# A nanobody against monkeypox virus protein OPG091

Target, OPG091: MDPVNFIKTYAPRGSIIFINYAMSLTSHLNPSIEKHVGIYYGTLLSEHLVVESTYRKGVRIVPLDRFFEGYLSAKVYMLENIQVMKIAADMSLTLLGIPYGFGHDRMYCFKLVAECYKNAGIDTSSKRILGKDIFLSQNFTDDNRWIKIYDSNNLTFWQIDYLKG

Starting nanobody, numbered sequentially along the chain: EVQLVESGGGLVQPGRSLTLSCAASGFTSGPNYMGWYRQAPGKQRELVAAIVNGRPIYADSVKGRFTISRDNAKNSIYLQMNSLRPEDTALYYCALLNKDDDDDDDYFKLYWGQGTQVTVSS

Predicted starting complex, target first:
């Protein structure tokens, strides 16, 4: 099942979506990979939407299909408490239009998710680097409160495919 | 074209009340998100209160003092501001989430009114 259909069918509002993109169009041997995260808002006028922060646009809301354009892999996580997730999803809309802050693009996108969940009562650990609090993907995926519900790289199948490349 | 018209700002003494109004028109997505933001001189624009899918949300600094409400028939939101303080002095903006047909990268974005000034001073 592709990640878009999985999310539309099964993912609660507030699920967090980790994505790897290819960053180079000219690299045939060693493509650059960018890690990114978005928060699944749910539906608005029958459109499935994700809130994300990007370097060029800051905090914005986009269709789920647009969010997945050019993806290489995806993982989806949720919390046990669905009401917390709904609050975090609703809070994501209050952050729309905030420009990208200091630091790396991936670091900003992770901070967006951390802020949404902080407002819902979930504190995410961070690492202080050069005087700044930095959120990384590991701050979520290594936290046992977060439950992985989807992985495009099923370890059994994707290990076979990965070893072929 | 999306239009947002704020009204109700003014000069008031600390401890007094004001009601802000915002009327929305020209939107296509329906008003799932409307909210009030404010910007004081030299500061970033910040959320004050919003209604998201019928749920009111408040900044911590205004909880218990401000109340957001909505009239769906008039496509309007209101902000009742009680117990006003000098730190509430700001330009208050209405915002609405709507579809953006002019931007291929974004299907939805926030639209803003021109703002209404609230000044709380002795």
């Amino acid at each position: 099942m592709d990640p878009v259909n999985f999310i539309k069918t099964y993912a609660p509002r507030g699920s967090i979506i980790f994505i790897n993109y290819a960053m180079s169009l000219t690299s045939h041997l060693n493509p650059s990979i960018e890690k990114h995260v978005g928060i699944y808002y749910g539906t608005l006028l029958s459109e499935h939407l994700v809130v994300e922060s990007t370097y060029r646009k800051g905090v914005r809301i986009v269709p789920l299909d647009r969010f997945f354009e050019g993806y290489l892999s995806a993982k989806v996580y949720m919390l046990e408490n669905i009401q917390v997730m709904k609050i975090a999803a609703d809070m994501s809309l209050t952050l729309l239009g905030i420009p990208y802050g200091f630091g790396h693009d991936r670091m900003y996108c992770f901070k967006l998710v951390a802020e949404c969940y902080k407002n819902a009562g979930i504190d995410t650990s961070s690492k202080r680097i050069l005087g700044k609090d930095i959120f990384l993907s590991q701050n979520f995926t290594d936290d046992n409160r977060w439950i992985k519900i989807y992985d495009s790289n099923n370890l059994t199948f994707w290990q076979i495919d990965y070893l072929k490349g | 074209e999306v239009q947002l018209v704020e009204s109700g700002g003014g000069l008031v003494q600390p401890g007094r009340s004001l009601t802000l109004s915002c009327a929305a028109s020209g939107f296509t997505s329906g008003p799932n998100y409307m909210g009030w933001y404010r910007q004081a001189p030299g500061k970033q624009r910040e959320l004050v209160a919003a209604i998201v899918n019928g749920r009111p949300i408040y900044a911590d600094s205004v909880k218990g003092r401000f109340t957001i409400s909505r009239d769906n028939a008039k496509n309007s939101i209101y902000l009742q501001m009680n117990s006003l303080r000098p730190e509430d002095t700001a330009l208050y903006y209405c915002a609405l989430l709507n579809k953006d047909d002019d931007d291929d990268d974004d299907y939805f974005k926030l639209y803003w009114g021109q703002g209404t000034q609230v000044t709380v001073s002795s």

All structures, and all verdicts on whether an edit strengthened, weakened or preserved binding, were computed rather than measured.

## CDR1 and the target patch around L44

Trial 1 made N32Y and Y33M in the binder's CDR1, and computed binding stayed about level. The larger Y32 reached target L45 as well as L44, while M33 only grazed target L93 and T94, where the old tyrosine ring had rested. A gain and a loss may have cancelled. The starting design remained the parent, the best design so far and the base for the next edits.

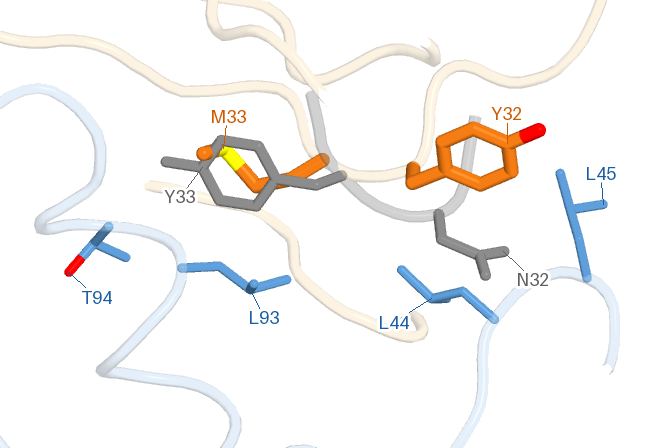
N32Y and Y33M near target L44, L45, L93 and T94, with old side chains in gray, new ones in orange and target residues in blue. Each close-up shows one of several predicted models, with close polar atoms joined by dashes; the discussion ignores those that don't recur across predictions.

Trial 2 paired S29F in CDR1 with F108V in CDR3 and ranked lower. In the parent, S29 brushed target L45 and F108 lay against target L44 and L49. The variant could not be placed reliably. Valine may be too short to cover those leucines, although the edits were not separated. Both were dropped.

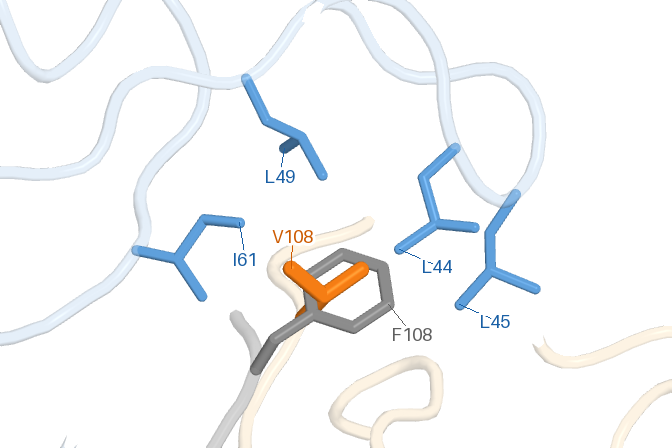
F108V with target L44, L45, L49 and I61.

## CDR2 and the target helix around D90

Trial 3, V52N and R55T in CDR2, was predicted to be tolerated, with no gain. V52 had leaned on target D90, and R55 had formed a salt bridge with it. In a shifted pose, T55 found no lasting partner, while N52 touched target L44 and hydrogen-bonded to the backbone of T43 and L45. These new polar contacts may have offset the lost charge pair. The parent was unchanged.

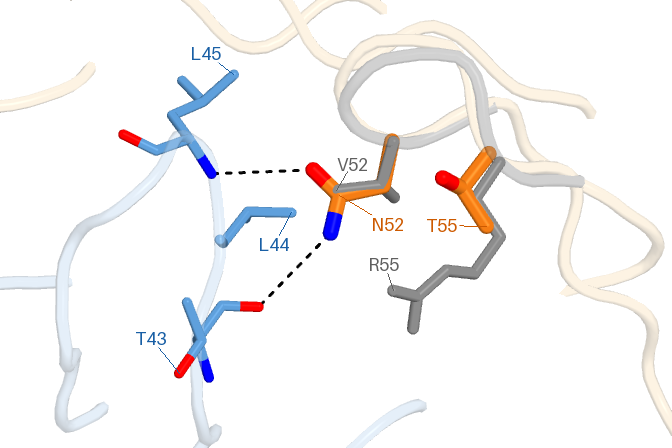
V52N and R55T with target T43, L44 and L45, the old binder superimposed on the new pose.

Trial 4 combined I57F in CDR2 with D104P in CDR3, and computed binding went up. Where I57 had touched only target M91, F57 spread across D90, M91, T94 and N119. Binder V52 also reached target L93, and binder R55 reached target I87. P104 kept the aspartate's backbone hydrogen bond to target R66. The broad ring lying on the helix seems the likelier cause, though this trial alone could not show it. Both edits entered the parent.

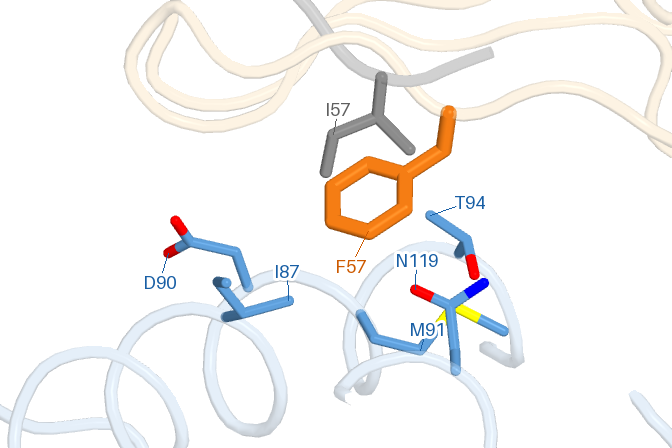
I57F with target I87, D90, M91, T94 and N119.

## CDR2 and CDR3 across the helix and strands

Trial 5 made N53G in CDR2 and F108W in CDR3, and ranked alongside the parent. Glycine gave up the hydrogen bonds from N53 to target Y41 and D90. W108 kept the phenylalanine's contacts with target L44, L45 and L49 and added a hydrogen bond to E47. The edits may have pulled in opposite directions, and the pair was not adopted.

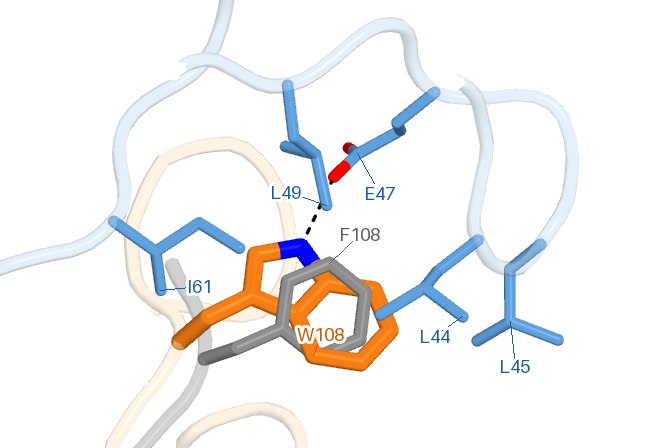
F108W with target L44, L45, E47, L49 and I61.

Trial 6, V52I in CDR2 with D106N in CDR3, was disfavored by the calculation. I52 held on to target D90 but lost L93, and binder F57 lost target D90 and T94, suggesting that the extra methyl group disturbed the seating of CDR2. Neutral N106 rested against target R60, without the aspartate's salt bridge to target K57. Either change could account for the decline, and neither was kept.

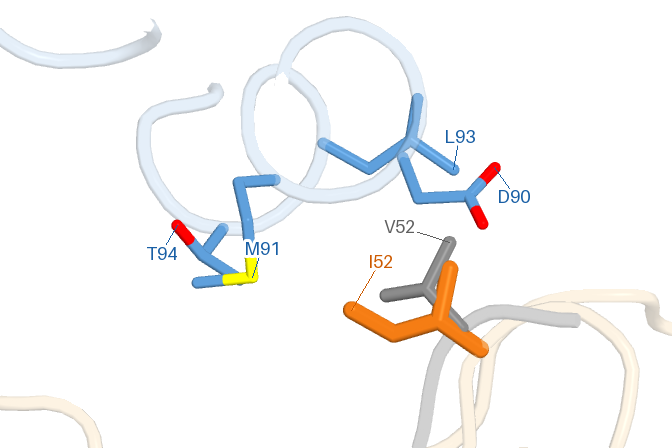
V52I with target D90, M91, L93 and T94.

Trial 7 introduced F57K in CDR2 and the reversion P104D in CDR3, leaving computed binding essentially unchanged. The lysine covered less of the helix than the ring had, but touched target T94 and hydrogen-bonded to N119. Binder D104 formed a salt bridge with target K57, while binder R55 lost its bridge to target D90. New polar contacts apparently made up for the losses. The parent stayed.

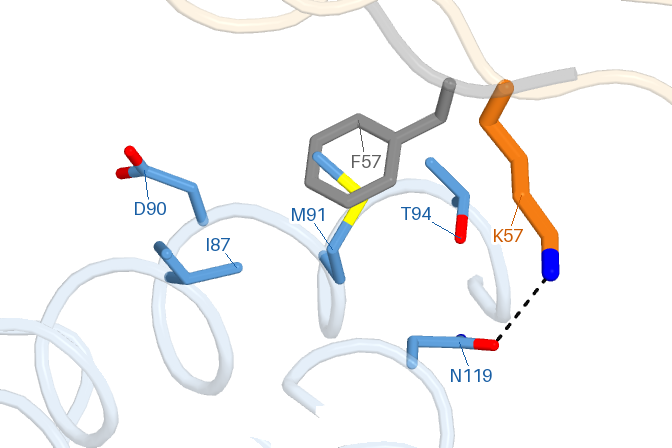
F57K with target I87, D90, M91, T94 and N119.

Trial 8 made R55Y in CDR2 with P104W and F108I in CDR3, a set predicted to be damaging. Y55 only skimmed target D90, losing the arginine's salt bridge and its contact with target I87. W104 preserved the backbone bond to target R66, and I108 touched target L45, E47, L49 and I61 but no longer L44. Binder F57 also slipped off target T94 and N119, so a looser hold on the helix may have contributed. The set was discarded.

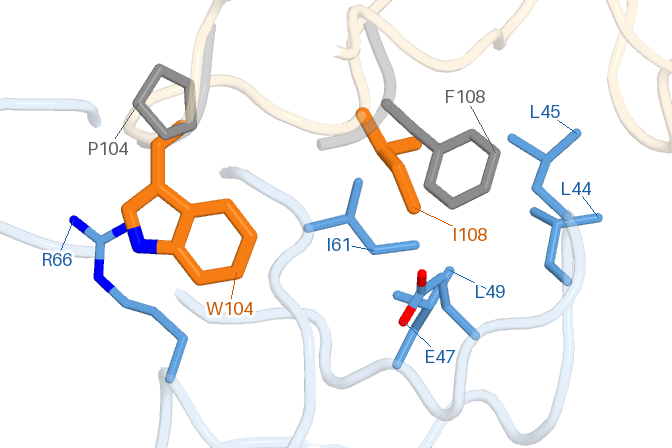
F108I and P104W with target L44, L45, E47, L49, I61 and R66.

Trial 9 combined N53Y and F57Q in CDR2 with L97F in CDR3, and ranked far lower. In the parent, N53 bonded to target Y41 and D90, F57 covered the helix, and L97 met target L93. No dependable pose emerged for the variant, which was dropped. New rings at 53 and 97 might crowd the interface, but there were no contacts to confirm this.

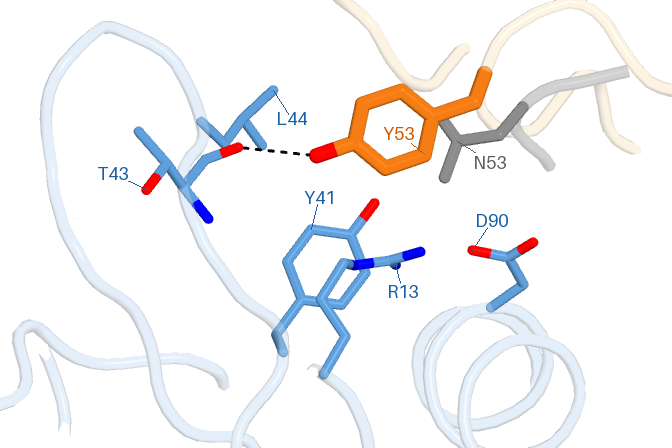
N53Y with target R13, Y41, T43, L44 and D90.

Trial 10 made V52I and R55K in CDR2, and computed binding fell sharply. I52 again lost target L93, and K55 sustained neither of the arginine's contacts with target I87 and D90. Binder F57 came away from target D90, T94 and N119. Both edits are chemically conservative, so this loop seems sensitive to side-chain shape even when charge and hydrophobicity are preserved. Neither was carried forward.

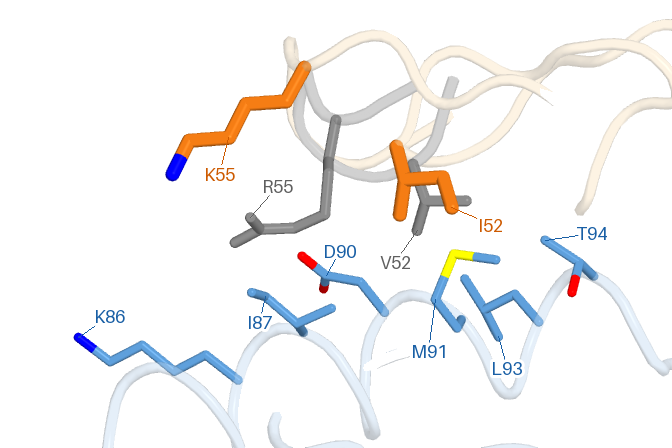
V52I and R55K with target K86, I87, D90, M91, L93 and T94.

Trial 11, R55K with F57N in CDR2, was strongly disfavored and was not kept. It removed both the guanidinium group that paired with target D90 and the ring that covered target M91 and T94. The model settled on no trustworthy arrangement, perhaps because too little remained to hold the loop against the helix.

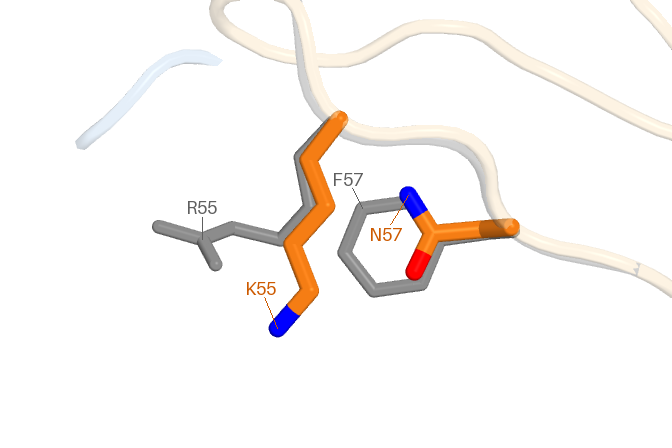
F57N and R55K, the old binder superimposed on the new pose, with no target residue near enough to draw.

Trial 12 joined V52I and N53D in CDR2 to P104D in CDR3 and was predicted to be very damaging. The pose was too uncertain to read new contacts. Because binder N53 had hydrogen-bonded to target D90, an aspartate there could set like charges side by side, although V52I may also have contributed. The parent was retained.

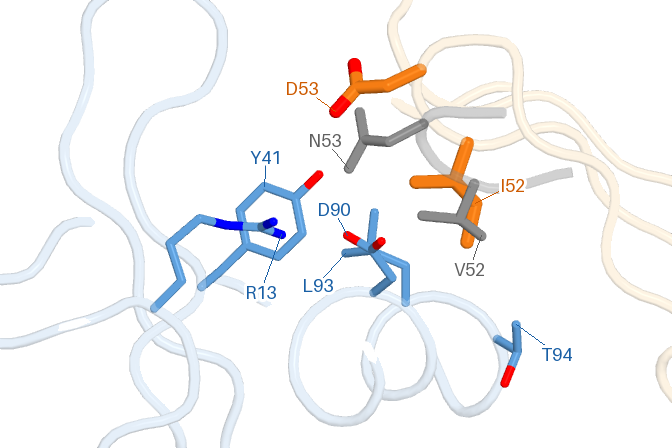
V52I and N53D with target R13, Y41, D90, L93 and T94.

Trial 13 tested P104D alone in CDR3, and it was predicted to be tolerated. D104 kept the backbone hydrogen bond to target R66 and added packing and a salt bridge there, yet ranked no higher, so P104 stayed. This variant differed from the starting design only by I57F, which points to that edit as the source of the gain in trial 4.

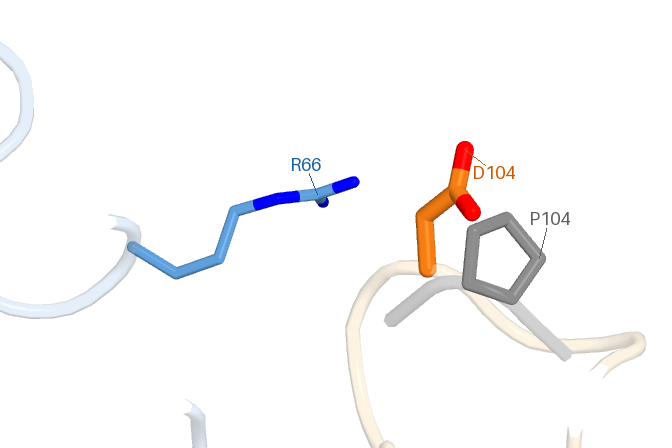
P104D with target R66.

Trial 14 put N53D and R55K in CDR2 together with P104D in CDR3, and computed binding dropped steeply. The variant had no reliable placement and was set aside. Since P104D alone had been neutral, the CDR2 pair was the probable cause. Both N53 and R55 had engaged target D90, and their replacements may suit its carboxylate poorly.

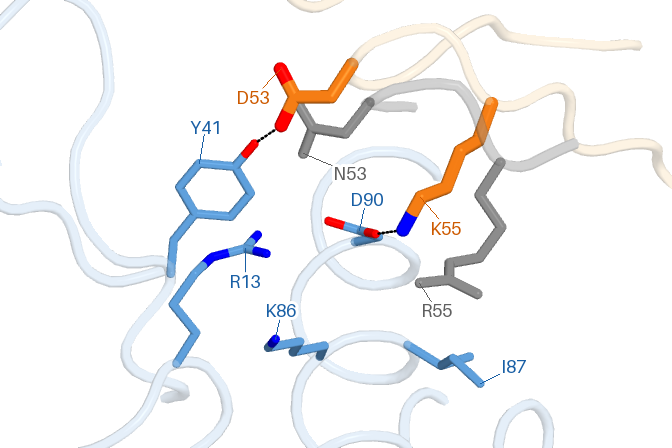
N53D and R55K with target R13, Y41, K86, I87 and D90.

## The target's L44–L49 patch and the neighboring helix

Trial 15 made F108W alone in CDR3, and the edit was predicted to be advantageous. Tryptophan retained target L44, L45 and L49, extended to I61 and hydrogen-bonded to E47. Its large indole ring carries an NH donor, which plausibly suits a hydrophobic patch with an acidic edge. Binder K99 also gained a salt bridge to target E47, while binder D106 lost its bridge to target K57. W108 entered the parent. The comparison with trial 5 implies that N53G had cancelled this benefit.

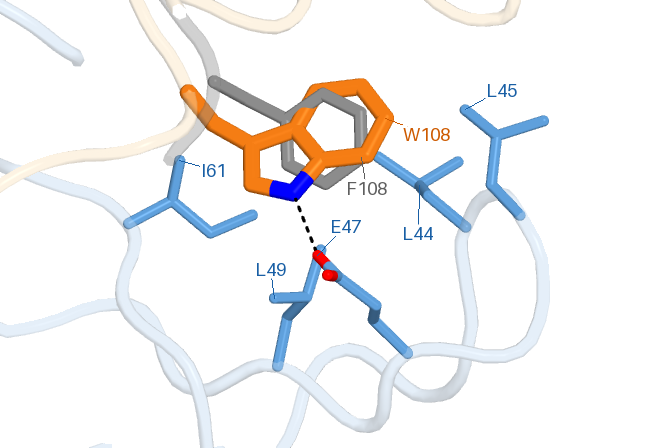
F108W with target L44, L45, E47, L49 and I61.

Trial 16 combined S29F and Y33M in CDR1 with G54E in CDR2, and ranked higher. F29 lay against target L45 as the serine had, M33 kept target L93 but not T94, and E54, like the glycine, had no consistent partner. Binder framework residue Y37 gained a hydrogen bond to the backbone of target T94. These contacts do not clearly explain the improvement or single out an edit. All three were carried into the parent.

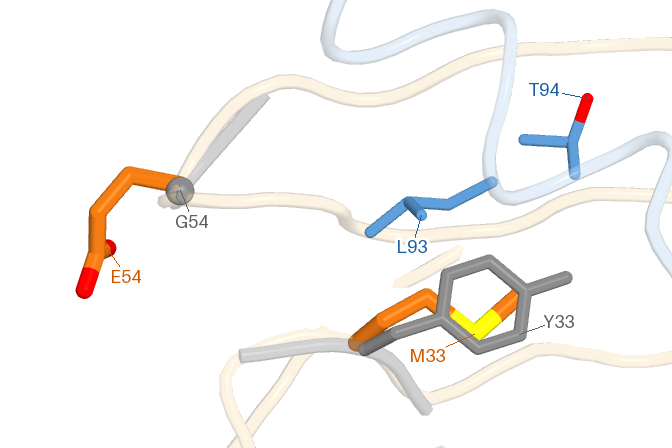
Y33M and G54E with target L93 and T94.

Trial 17 made R55K in CDR2 and Y107M in CDR3, and computed binding went down. This time K55 kept the salt bridge to target D90, though it lost I87. M107 made only glancing contact with target E47, where the tyrosine had rested. Binder F57 lost target N119, and binder W108 lost target I61. Poorer packing in either loop could be responsible, and both edits were dropped.

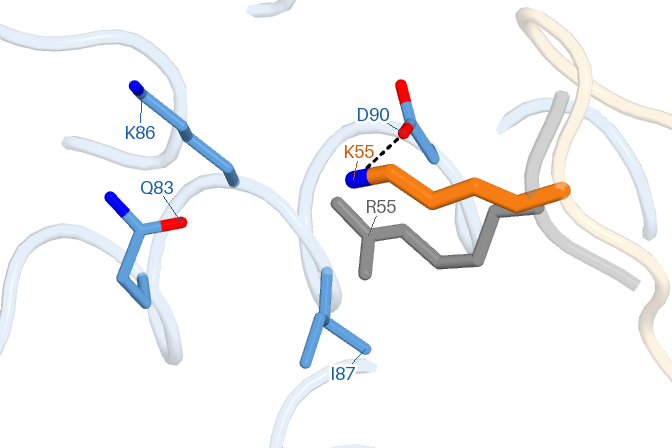
R55K with target Q83, K86, I87 and D90.

Trial 18, N32I in CDR1, ranked level with the parent. Isoleucine sat against target L44 just as asparagine had, while binder F29 lost target L45. A more hydrophobic side chain seemed to add little here, so N32 stayed.

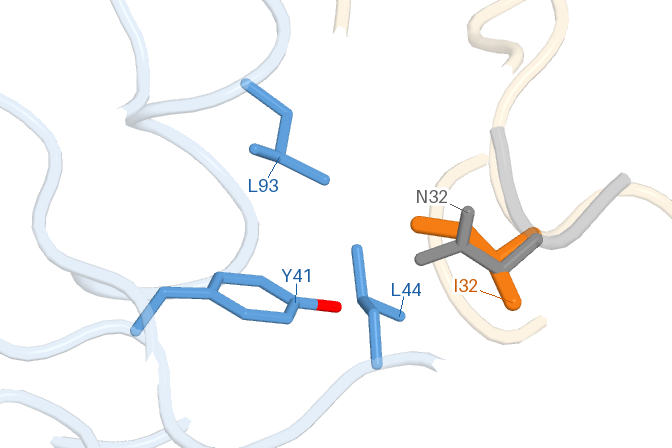
N32I with target Y41, L44 and L93.

Trial 19 made W108Y and L110I in CDR3, which were predicted to be tolerated without improving on the parent. Y108 lost target L45 and I61, but kept L44, L49 and the hydrogen bond to E47, and added a bond to the L44 backbone. I110 met target L96 as leucine had. Tyrosine apparently offered a similar pairing of ring and donor to tryptophan. Neither edit was adopted.

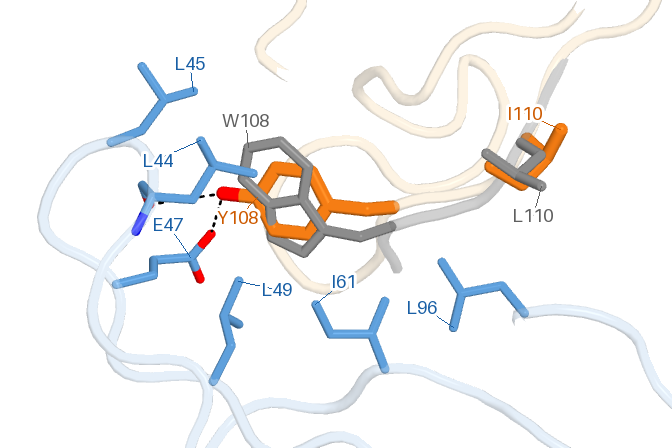
W108Y and L110I with target L44, L45, E47, L49, I61 and L96.

## The whole interface

The best design came from trial 16 and carried S29F, Y33M, G54E, I57F, D104P and F108W. It ranked far higher than the starting nanobody, and its interface was predicted with confidence.

Final sequence: EVQLVESGGGLVQPGRSLTLSCAASGFTFGPNMMGWYRQAPGKQRELVAAIVNERPFYADSVKGRFTISRDNAKNSIYLQMNSLRPEDTALYYCALLNKDDDDPDDYWKLYWGQGTQVTVSS

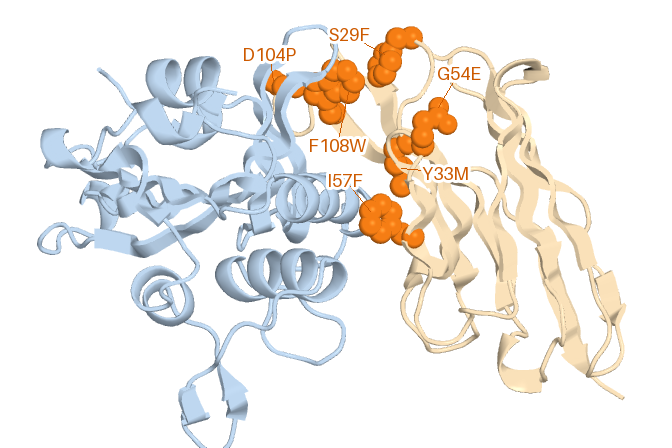
The final complex, with the target in pale blue, the binder in pale orange and side chains that differ from the start as orange spheres.

The predictions favor a binder that covers both the target helix from I87 to T94 and the target patch formed by L44, L45, L49 and I61. On the helix, they prefer phenylalanine to isoleucine at binder position 57. Lysine was tolerated there alongside P104D, whereas glutamine and asparagine appeared only in strongly disfavored combinations. On the patch, they favor an aromatic side chain at binder position 108 that can also hydrogen-bond to target E47. Tryptophan helped on its own, and tyrosine was comparable when paired with L110I. Valine and isoleucine at 108 occurred only in lower-ranking variants.

Around target D90, the calculations favor keeping the binder's compact V52, neutral hydrogen-bonding N53 and long, positive R55. Every variant containing V52I, N53D or R55K ranked lower, so these are best avoided, although none was tested alone. The only replacement of R55 that held level came with V52N and a different pose.

Binder positions 32 and 104 appear more permissive, and the predicted benefit of F29, M33 and E54 was established only for the group. Overall, the predictions favor broad rings at binder positions 57 and 108, with the CDR2 side chains that meet target D90 left intact.